# Minibinder variants against a Sulfolobaceae universal stress protein

The target is a universal stress protein from Sulfolobaceae.

Target sequence: MVFKNIIVAYDGSENAKRALDVAIDLAKKYEAKLTIIEAIDTSVLVGMGLGPVPGEVINEMYNKAKRDIEEAKAKAINSGVKNVEGVNVEGDPATVVIDYAGKTGADLIVTGSRGLSTVKRIFLGSVSSRIVHEAKTPVLVVK

Starting binder sequence: MEILALAVIDVEDDNDERRFILITRDDDGNVEAILIYGDPEDDYEFGEVVEIPEIILDTEAAQ

All structures and outcomes here are computed, not measured in an experiment.

## Design 1: p.Asn15Pro

Binder Asn15 lies in a loop and makes no lasting contact with the target. Carrying p.Asn15Pro, the binder is predicted to roughly match the starting design in binding. Proline also stays clear of the target, which probably explains the tie. The edit is not kept.

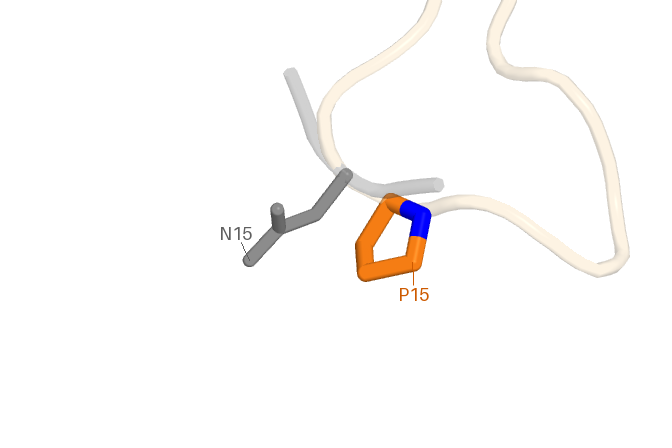
Close-up of p.Asn15Pro, old side chain gray and new one orange, with no target residue (blue in other close-ups) near enough to draw. In every panel, a dashed line is a polar contact in that particular model; some don't hold up in repeat predictions, and the text doesn't count them.

## Design 2: p.Leu6Val and p.Tyr44Phe

Leu6, in the binder's first strand, packs against target Val141 and shares a backbone hydrogen bond with it. Binder loop residue Tyr44 lies against target Val119, Lys120 and Ile122 and hydrogen-bonds to the Val119 backbone. For this variant, predicted binding deteriorates. It cannot be placed reliably on the target, so its contacts are unknown. The shorter side chain at position 6 or the missing tyrosine hydroxyl could be responsible, and both edits are dropped.

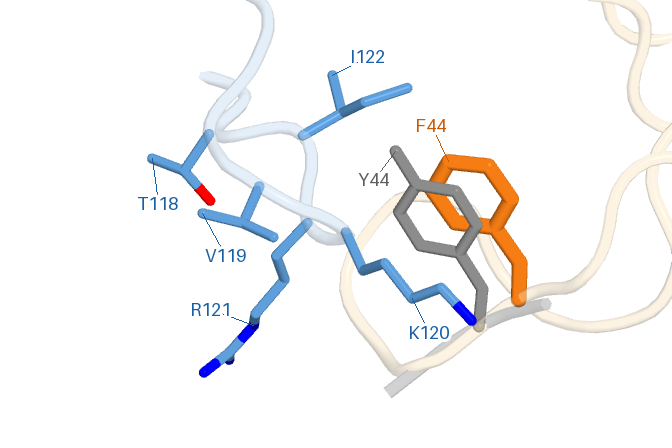
The p.Tyr44Phe edit beside target Val119, Lys120 and Ile122.

## Design 3: p.Leu4Phe, p.Ala5Glu and p.Glu41Gln

In the binder's first strand, Leu4 pairs its backbone with target Lys143, and Ala5 grazes target Leu116, Leu140 and Val141. Binder loop residue Glu41 touches target Leu124 and hydrogen-bonds to Ser129. The edited form is predicted to grip the target far less tightly and is discarded. No dependable bound structure emerges. A charge at position 5, among nonpolar neighbors, may be costly, but the edits are not tested separately.

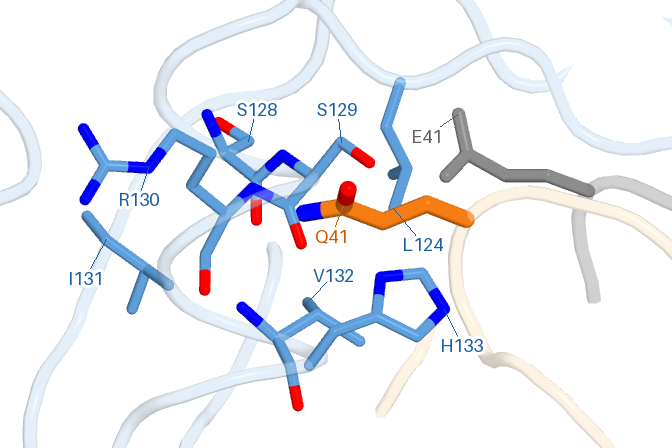
The p.Glu41Gln edit laid onto the earlier pose, near target Leu124, Ser129 and His133.

## Design 4: p.Val8Ile and p.Tyr44Lys

Binder Val8, in the first strand, contacts target Val132 and Val139 and pairs with the Val139 backbone. Binder Tyr44 rests on the target loop around Val119. Predicted binding places this variant far below the best design so far, and neither edit stays. Its position on the target is uncertain. Exchanging an aromatic ring for a flexible, charged chain is the more drastic change, though either edit could contribute.

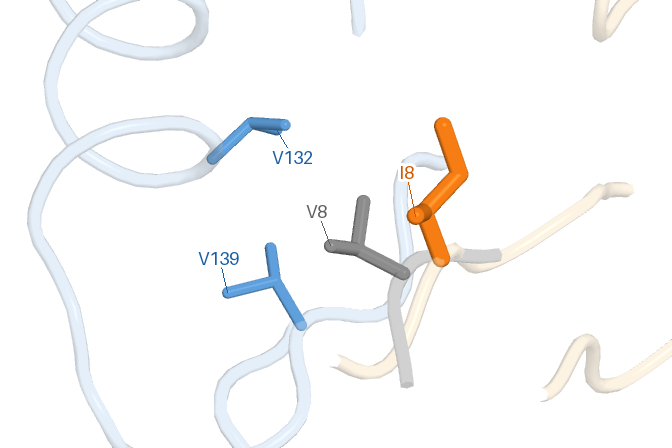
The p.Val8Ile edit with target Val132 and Val139.

## Design 5: p.Val8Ala

This edit trims binder Val8, which sits against target Val132 and Val139. It is expected to leave the binder about as able to bind. Alanine loses that packing but retains the backbone bond. Elsewhere, binder Asp16 gains a salt bridge to target Lys136 and binder Arg18 meets target His133, possibly compensating. Valine stays.

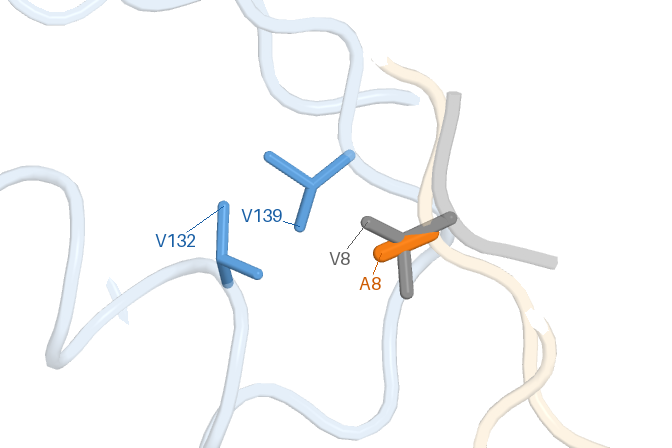
The p.Val8Ala edit with target Val132 and Val139.

## Design 6: p.Pro40Asp

Binder loop residue Pro40 holds target Ile122 through packing and a backbone hydrogen bond. With p.Pro40Asp, the binder falls far short of the best design so far in predicted binding. The new contacts cannot be established, but aspartate plausibly loosens the loop and puts a charge against a hydrophobic side chain. Proline is retained.

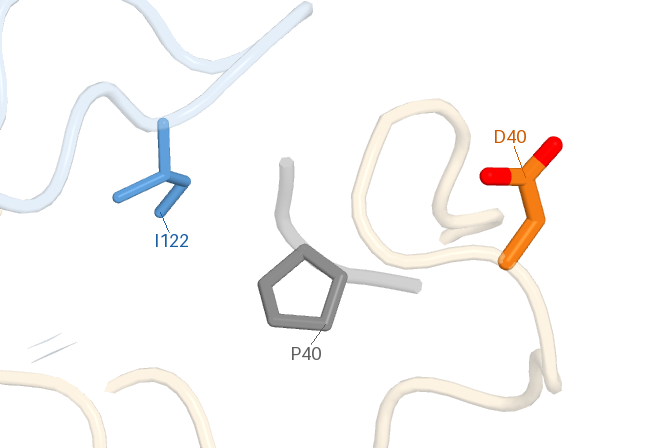
The p.Pro40Asp edit laid onto the earlier pose, beside target Ile122.

## Design 7: p.Ala7Leu and p.Ile55Ala

Ala7, in the binder's first strand, only brushes target Val139 and Leu140. Ile55, in the binder's helix, contacts target Phe3 and Leu108. For this variant, predicted binding improves greatly, and both edits are carried forward.

Leu7 now packs against target Leu140, and Ala55 against target Lys29 and Tyr30. Binder Ile3, Leu6 and Pro53 gain contacts with target Thr118, Val132 and Met1, respectively. Binder Tyr44 loses its packing with target Ile122, and binder Asp58 its salt bridge to target Lys29. Leucine may fill a hydrophobic gap while alanine lets the helix resettle, but their contributions cannot be separated.

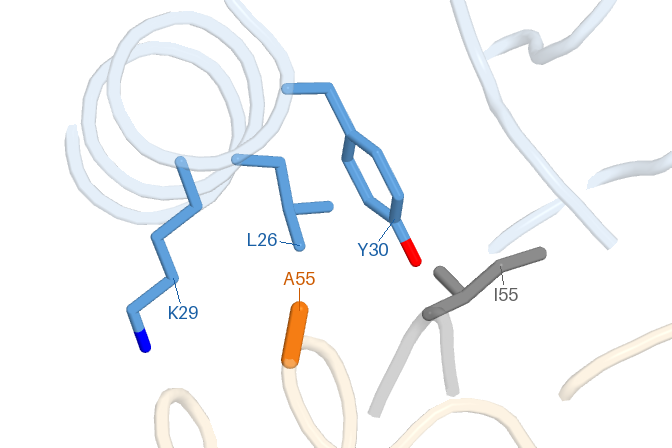
The p.Ile55Ala edit near target Leu26, Lys29 and Tyr30, with the old binder laid onto the new pose.

## Design 8: p.Leu7Lys and p.Ile9Ala

Along the binder's first strand, Leu7 covers target Leu140 and Ile9 touches target Met1. The edited form is predicted to hold the target much less tightly and is set aside. No reliable complex is obtained. Both edits reduce the strand's hydrophobic surface, a likely cause, and lysine may also bury a charge.

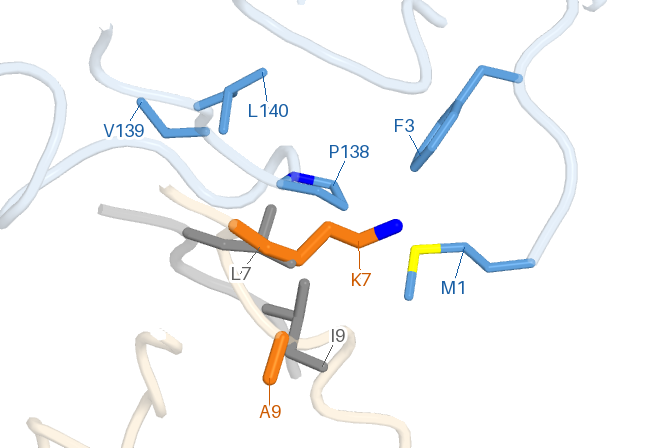
The p.Leu7Lys and p.Ile9Ala edits laid onto the earlier pose, near target Met1, Phe3 and Leu140.

## Design 9: p.Asn15Pro

The loop edit returns, now on design 7, where binder Asn15 still has no stable target partner. Computed binding puts it about level with the best design so far. Pro15 finds no partner either, and binder Ile3 loses its packing against target Thr118 at no evident cost. Asparagine stays.

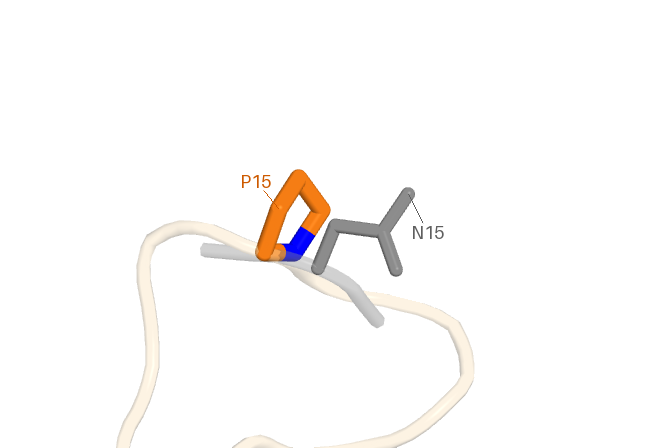
The p.Asn15Pro edit, with no target residue close enough to draw.

## Design 10: p.Glu2His, p.Arg18Ile and p.Pro53Ala

Binder Glu2, in the first strand, forms a salt bridge with target Lys143. Arg18, in the second, hydrogen-bonds to the backbone of target Ala135 and Thr137, and binder loop residue Pro53 touches target Met1. The edits are expected to leave the binder far less able to bind, and none is kept. The binding arrangement is unresolved. Losing the polar anchors could explain the drop, but no single edit can be blamed.

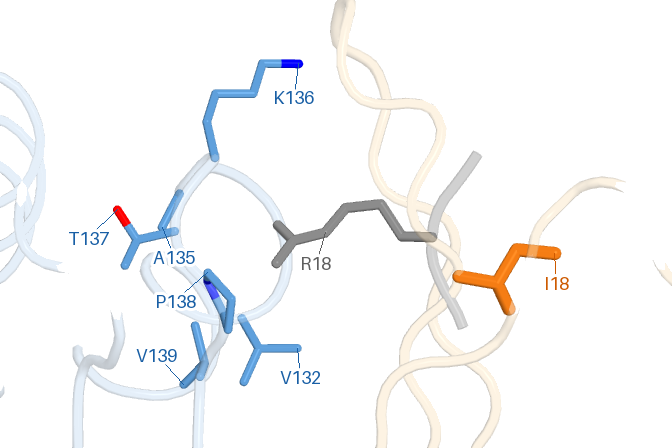
The p.Arg18Ile edit laid onto the earlier pose, near target Ala135, Lys136 and Thr137.

## Design 11: p.Glu60Ile

Glu60, in the binder's helix, makes only glancing contact with target Val22, Leu140 and Val142. Carrying p.Glu60Ile, the binder is predicted to outperform the best design so far, and the edit is kept.

Ile60 packs against target Val22 and Leu140, a nonpolar patch that probably suits it better than a carboxylate, which is costly to pull out of water. Binder Ile56 and Thr59 also gain contacts with target Leu140 and Leu26, respectively, while binder Pro53 leaves target Met1.

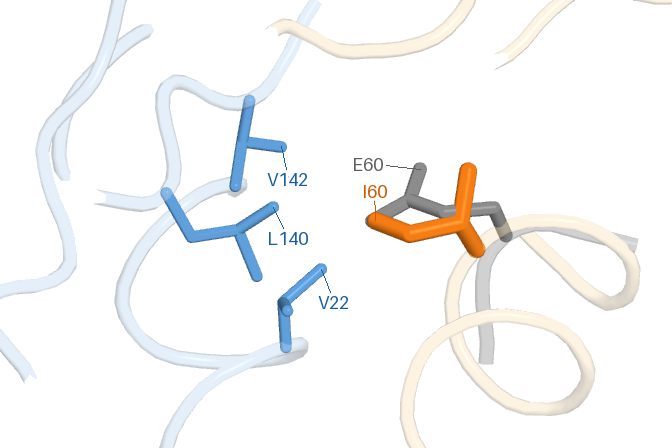
The p.Glu60Ile edit with target Val22, Leu140 and Val142.

## Design 12: p.Ile56Lys

Binder helix residue Ile56 sits against target Phe3 and Leu140. For the lysine variant, predicted binding deteriorates sharply. Lys56 keeps target Phe3 but exchanges Leu140 for Tyr30. Binder Ile3, Leu6 and Ala55 lose their packing with target Ile122, Val132 and Tyr30, respectively. A charge in this hydrophobic cluster seems to unsettle the wider interface, and isoleucine stays.

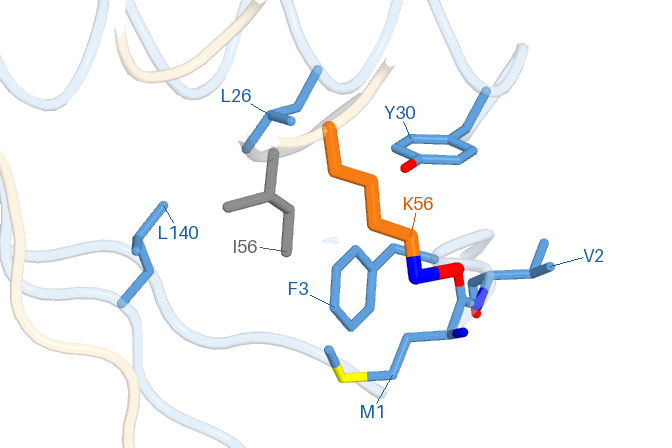
The p.Ile56Lys edit among target Phe3, Leu26, Tyr30 and Leu140.

## Design 13: p.Ala55Val

Ala55, in the binder's helix, contacts target Lys29 and Tyr30. The valine form is predicted to grip the target about as tightly. Val55 touches the same residues, so its extra nonpolar bulk apparently adds little. The edit is not adopted.

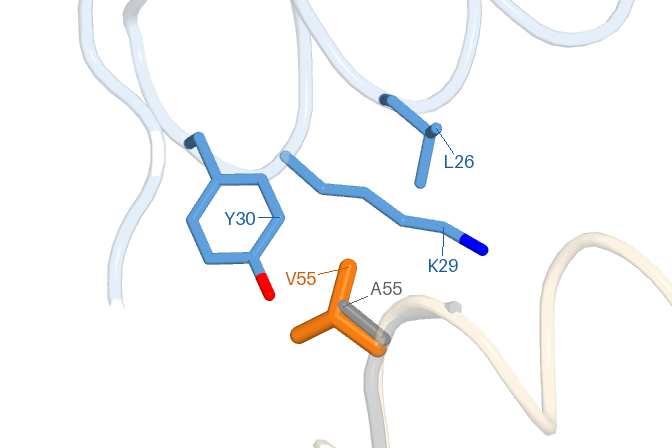
The p.Ala55Val edit with target Leu26, Lys29 and Tyr30.

## Design 14: p.Val8Ile and p.Asp39Asn

Binder Val8 meets target Val132 and Val139, while binder loop residue Asp39 touches and hydrogen-bonds to target His133. Predicted binding places the pair about level with the best design so far, which stands. Ile8 preserves valine's contacts, though binder Leu6 loses target Val132. Asn39 scarcely reaches target His133, but binder Glu41 picks up a hydrogen bond to it, perhaps offsetting the loss.

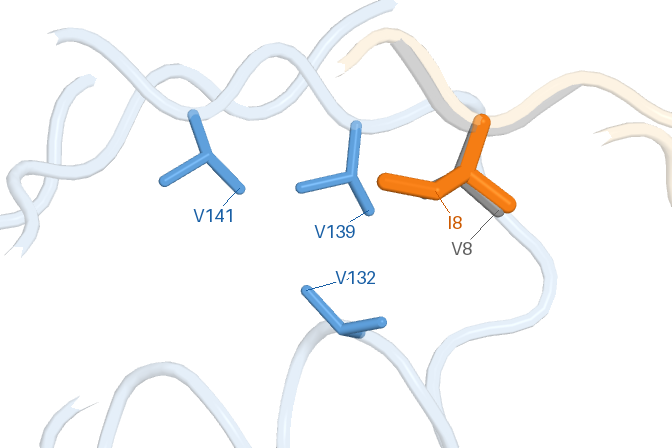
The p.Val8Ile edit with target Val132, Val139 and Val141.

## Design 15: p.Arg18Trp and p.Asp58Tyr

Binder Arg18 bonds to the backbone of target Ala135 and Thr137, and Asp58, in the binder's helix, grazes target Lys29. The variant is expected to be about as able to bind and is not kept. Trp18 lies across target Lys136, Thr137 and Pro138, so broad packing may stand in for hydrogen bonds. Tyr58 remains marginal to the interface.

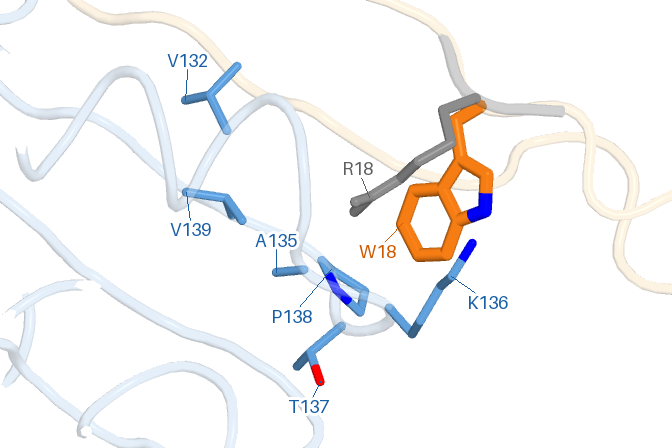
The p.Arg18Trp edit with target Ala135, Lys136, Thr137 and Pro138.

## Design 16: p.Met1His

The binder's own Met1, at the tip of the chain, lightly touches target Thr118. With histidine there, the binder roughly matches the best design so far in predicted binding. His1 only skims target Val119, suggesting a peripheral position, and binder Pro53 regains target Met1. The edit is left out.

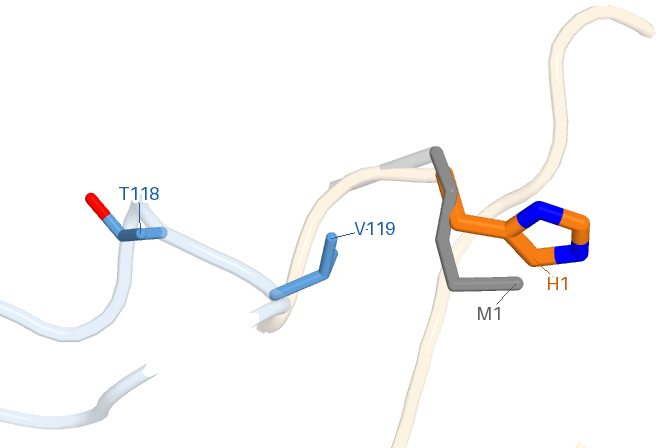
The binder's p.Met1His edit beside target Thr118 and Val119.

## Design 17: p.Leu6Ser, p.Val8Ala and p.Asp58Asn

Binder Leu6 packs against target Leu124, Val132 and Val141, and binder Val8 against target Val132 and Val139. Binder Asp58 brushes target Lys29. For this variant, predicted binding weakens, and the edits are dropped.

Ser6 and Ala8 keep their backbone bonds but lose their packing. Asn58 stays marginal, and binder Ile9 gains target Pro138. Since p.Val8Ala alone is tolerated in design 5, the likely cost is losing leucine, or both hydrophobic side chains together.

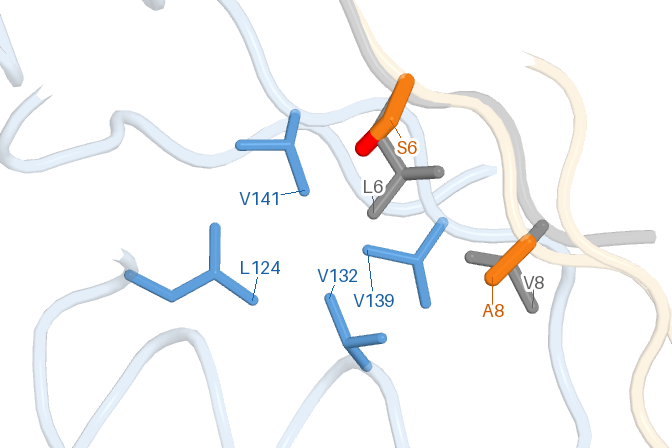
The p.Leu6Ser and p.Val8Ala edits with target Leu124, Val132, Val139 and Val141.

## Design 18: p.Asp10Pro, p.Asp14Glu and p.Ala55Glu

Asp10, in the binder's first strand, just reaches target Lys136, and binder loop residue Asp14 has no persistent contact. Binder Ala55 rests against target Lys29 and Tyr30. The edited form is predicted to grip the target more tightly, and all three edits are kept.

Pro10 packs against target Lys136, Thr137 and Pro138. Glu55 retains alanine's contacts and adds a hydrogen bond to target Tyr30, while Glu14 stays free. Binder Arg18 gains packing and a hydrogen bond to the backbone at target His133, binder Pro53 regains target Met1, and binder Val8 loses its packing with target Val139. Pro10 and Glu55 are plausible contributors, but neither is tested alone.

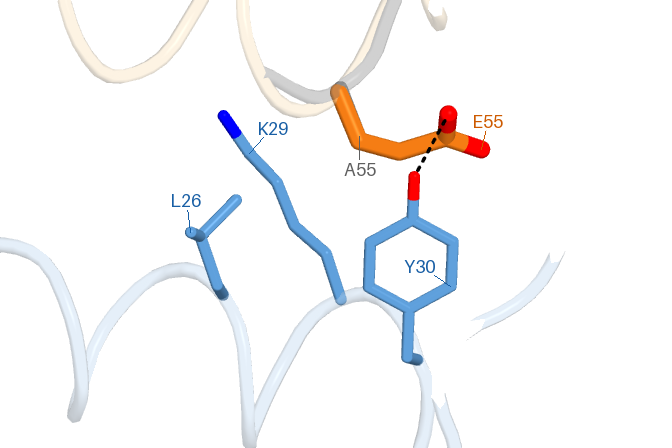
The p.Ala55Glu edit with target Leu26, Lys29 and Tyr30.

## Final design: p.Ala7Leu, p.Asp10Pro, p.Asp14Glu, p.Ile55Glu and p.Glu60Ile

Design 18 is the best overall, with a confidently modelled interface and far better predicted binding than the start.

Final binder sequence: MEILALLVIPVEDENDERRFILITRDDDGNVEAILIYGDPEDDYEFGEVVEIPEEILDTIAAQ

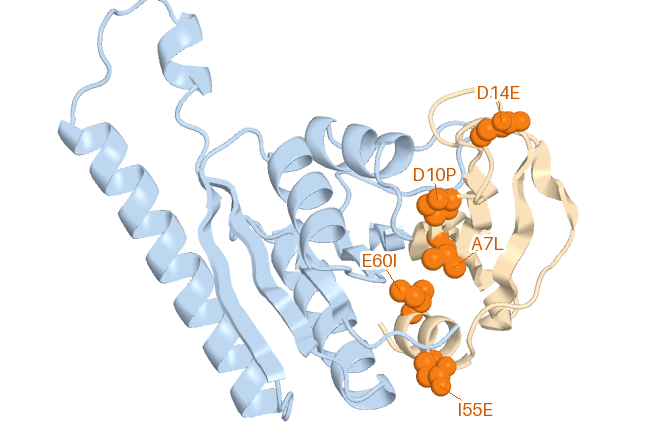
The final complex, target pale blue and binder pale orange, with side chains that differ from the start as orange spheres.

## What this target wants from a binder

The predictions favor a binder strand whose positions 4, 6 and 8 pair with the backbone of target Lys143, Val141 and Val139. Pairing seems to need hydrophobic support, supplied by leucines at 6 and 7, while position 8 accepts alanine, valine or isoleucine. On the binder's helix, they favor isoleucines at 56 and 60, covering target Phe3, Val22, Leu26 and Leu140.

Around this core, the best design sets binder Pro40 and Tyr44 against target Ile122, and binder Pro10 against the target loop at Lys136. Binder position 18 accommodates arginine or tryptophan, and 55 takes alanine, valine or glutamate. The edits tried at binder positions 1, 15 and 58 appear to matter little.

The clearest things to avoid are aspartate at binder position 40 and lysine at 56. Combined edits also caution, less directly, against charges at 5, 7 or 44, shrinking binder Leu6, and removing binder Glu2 and Arg18 together.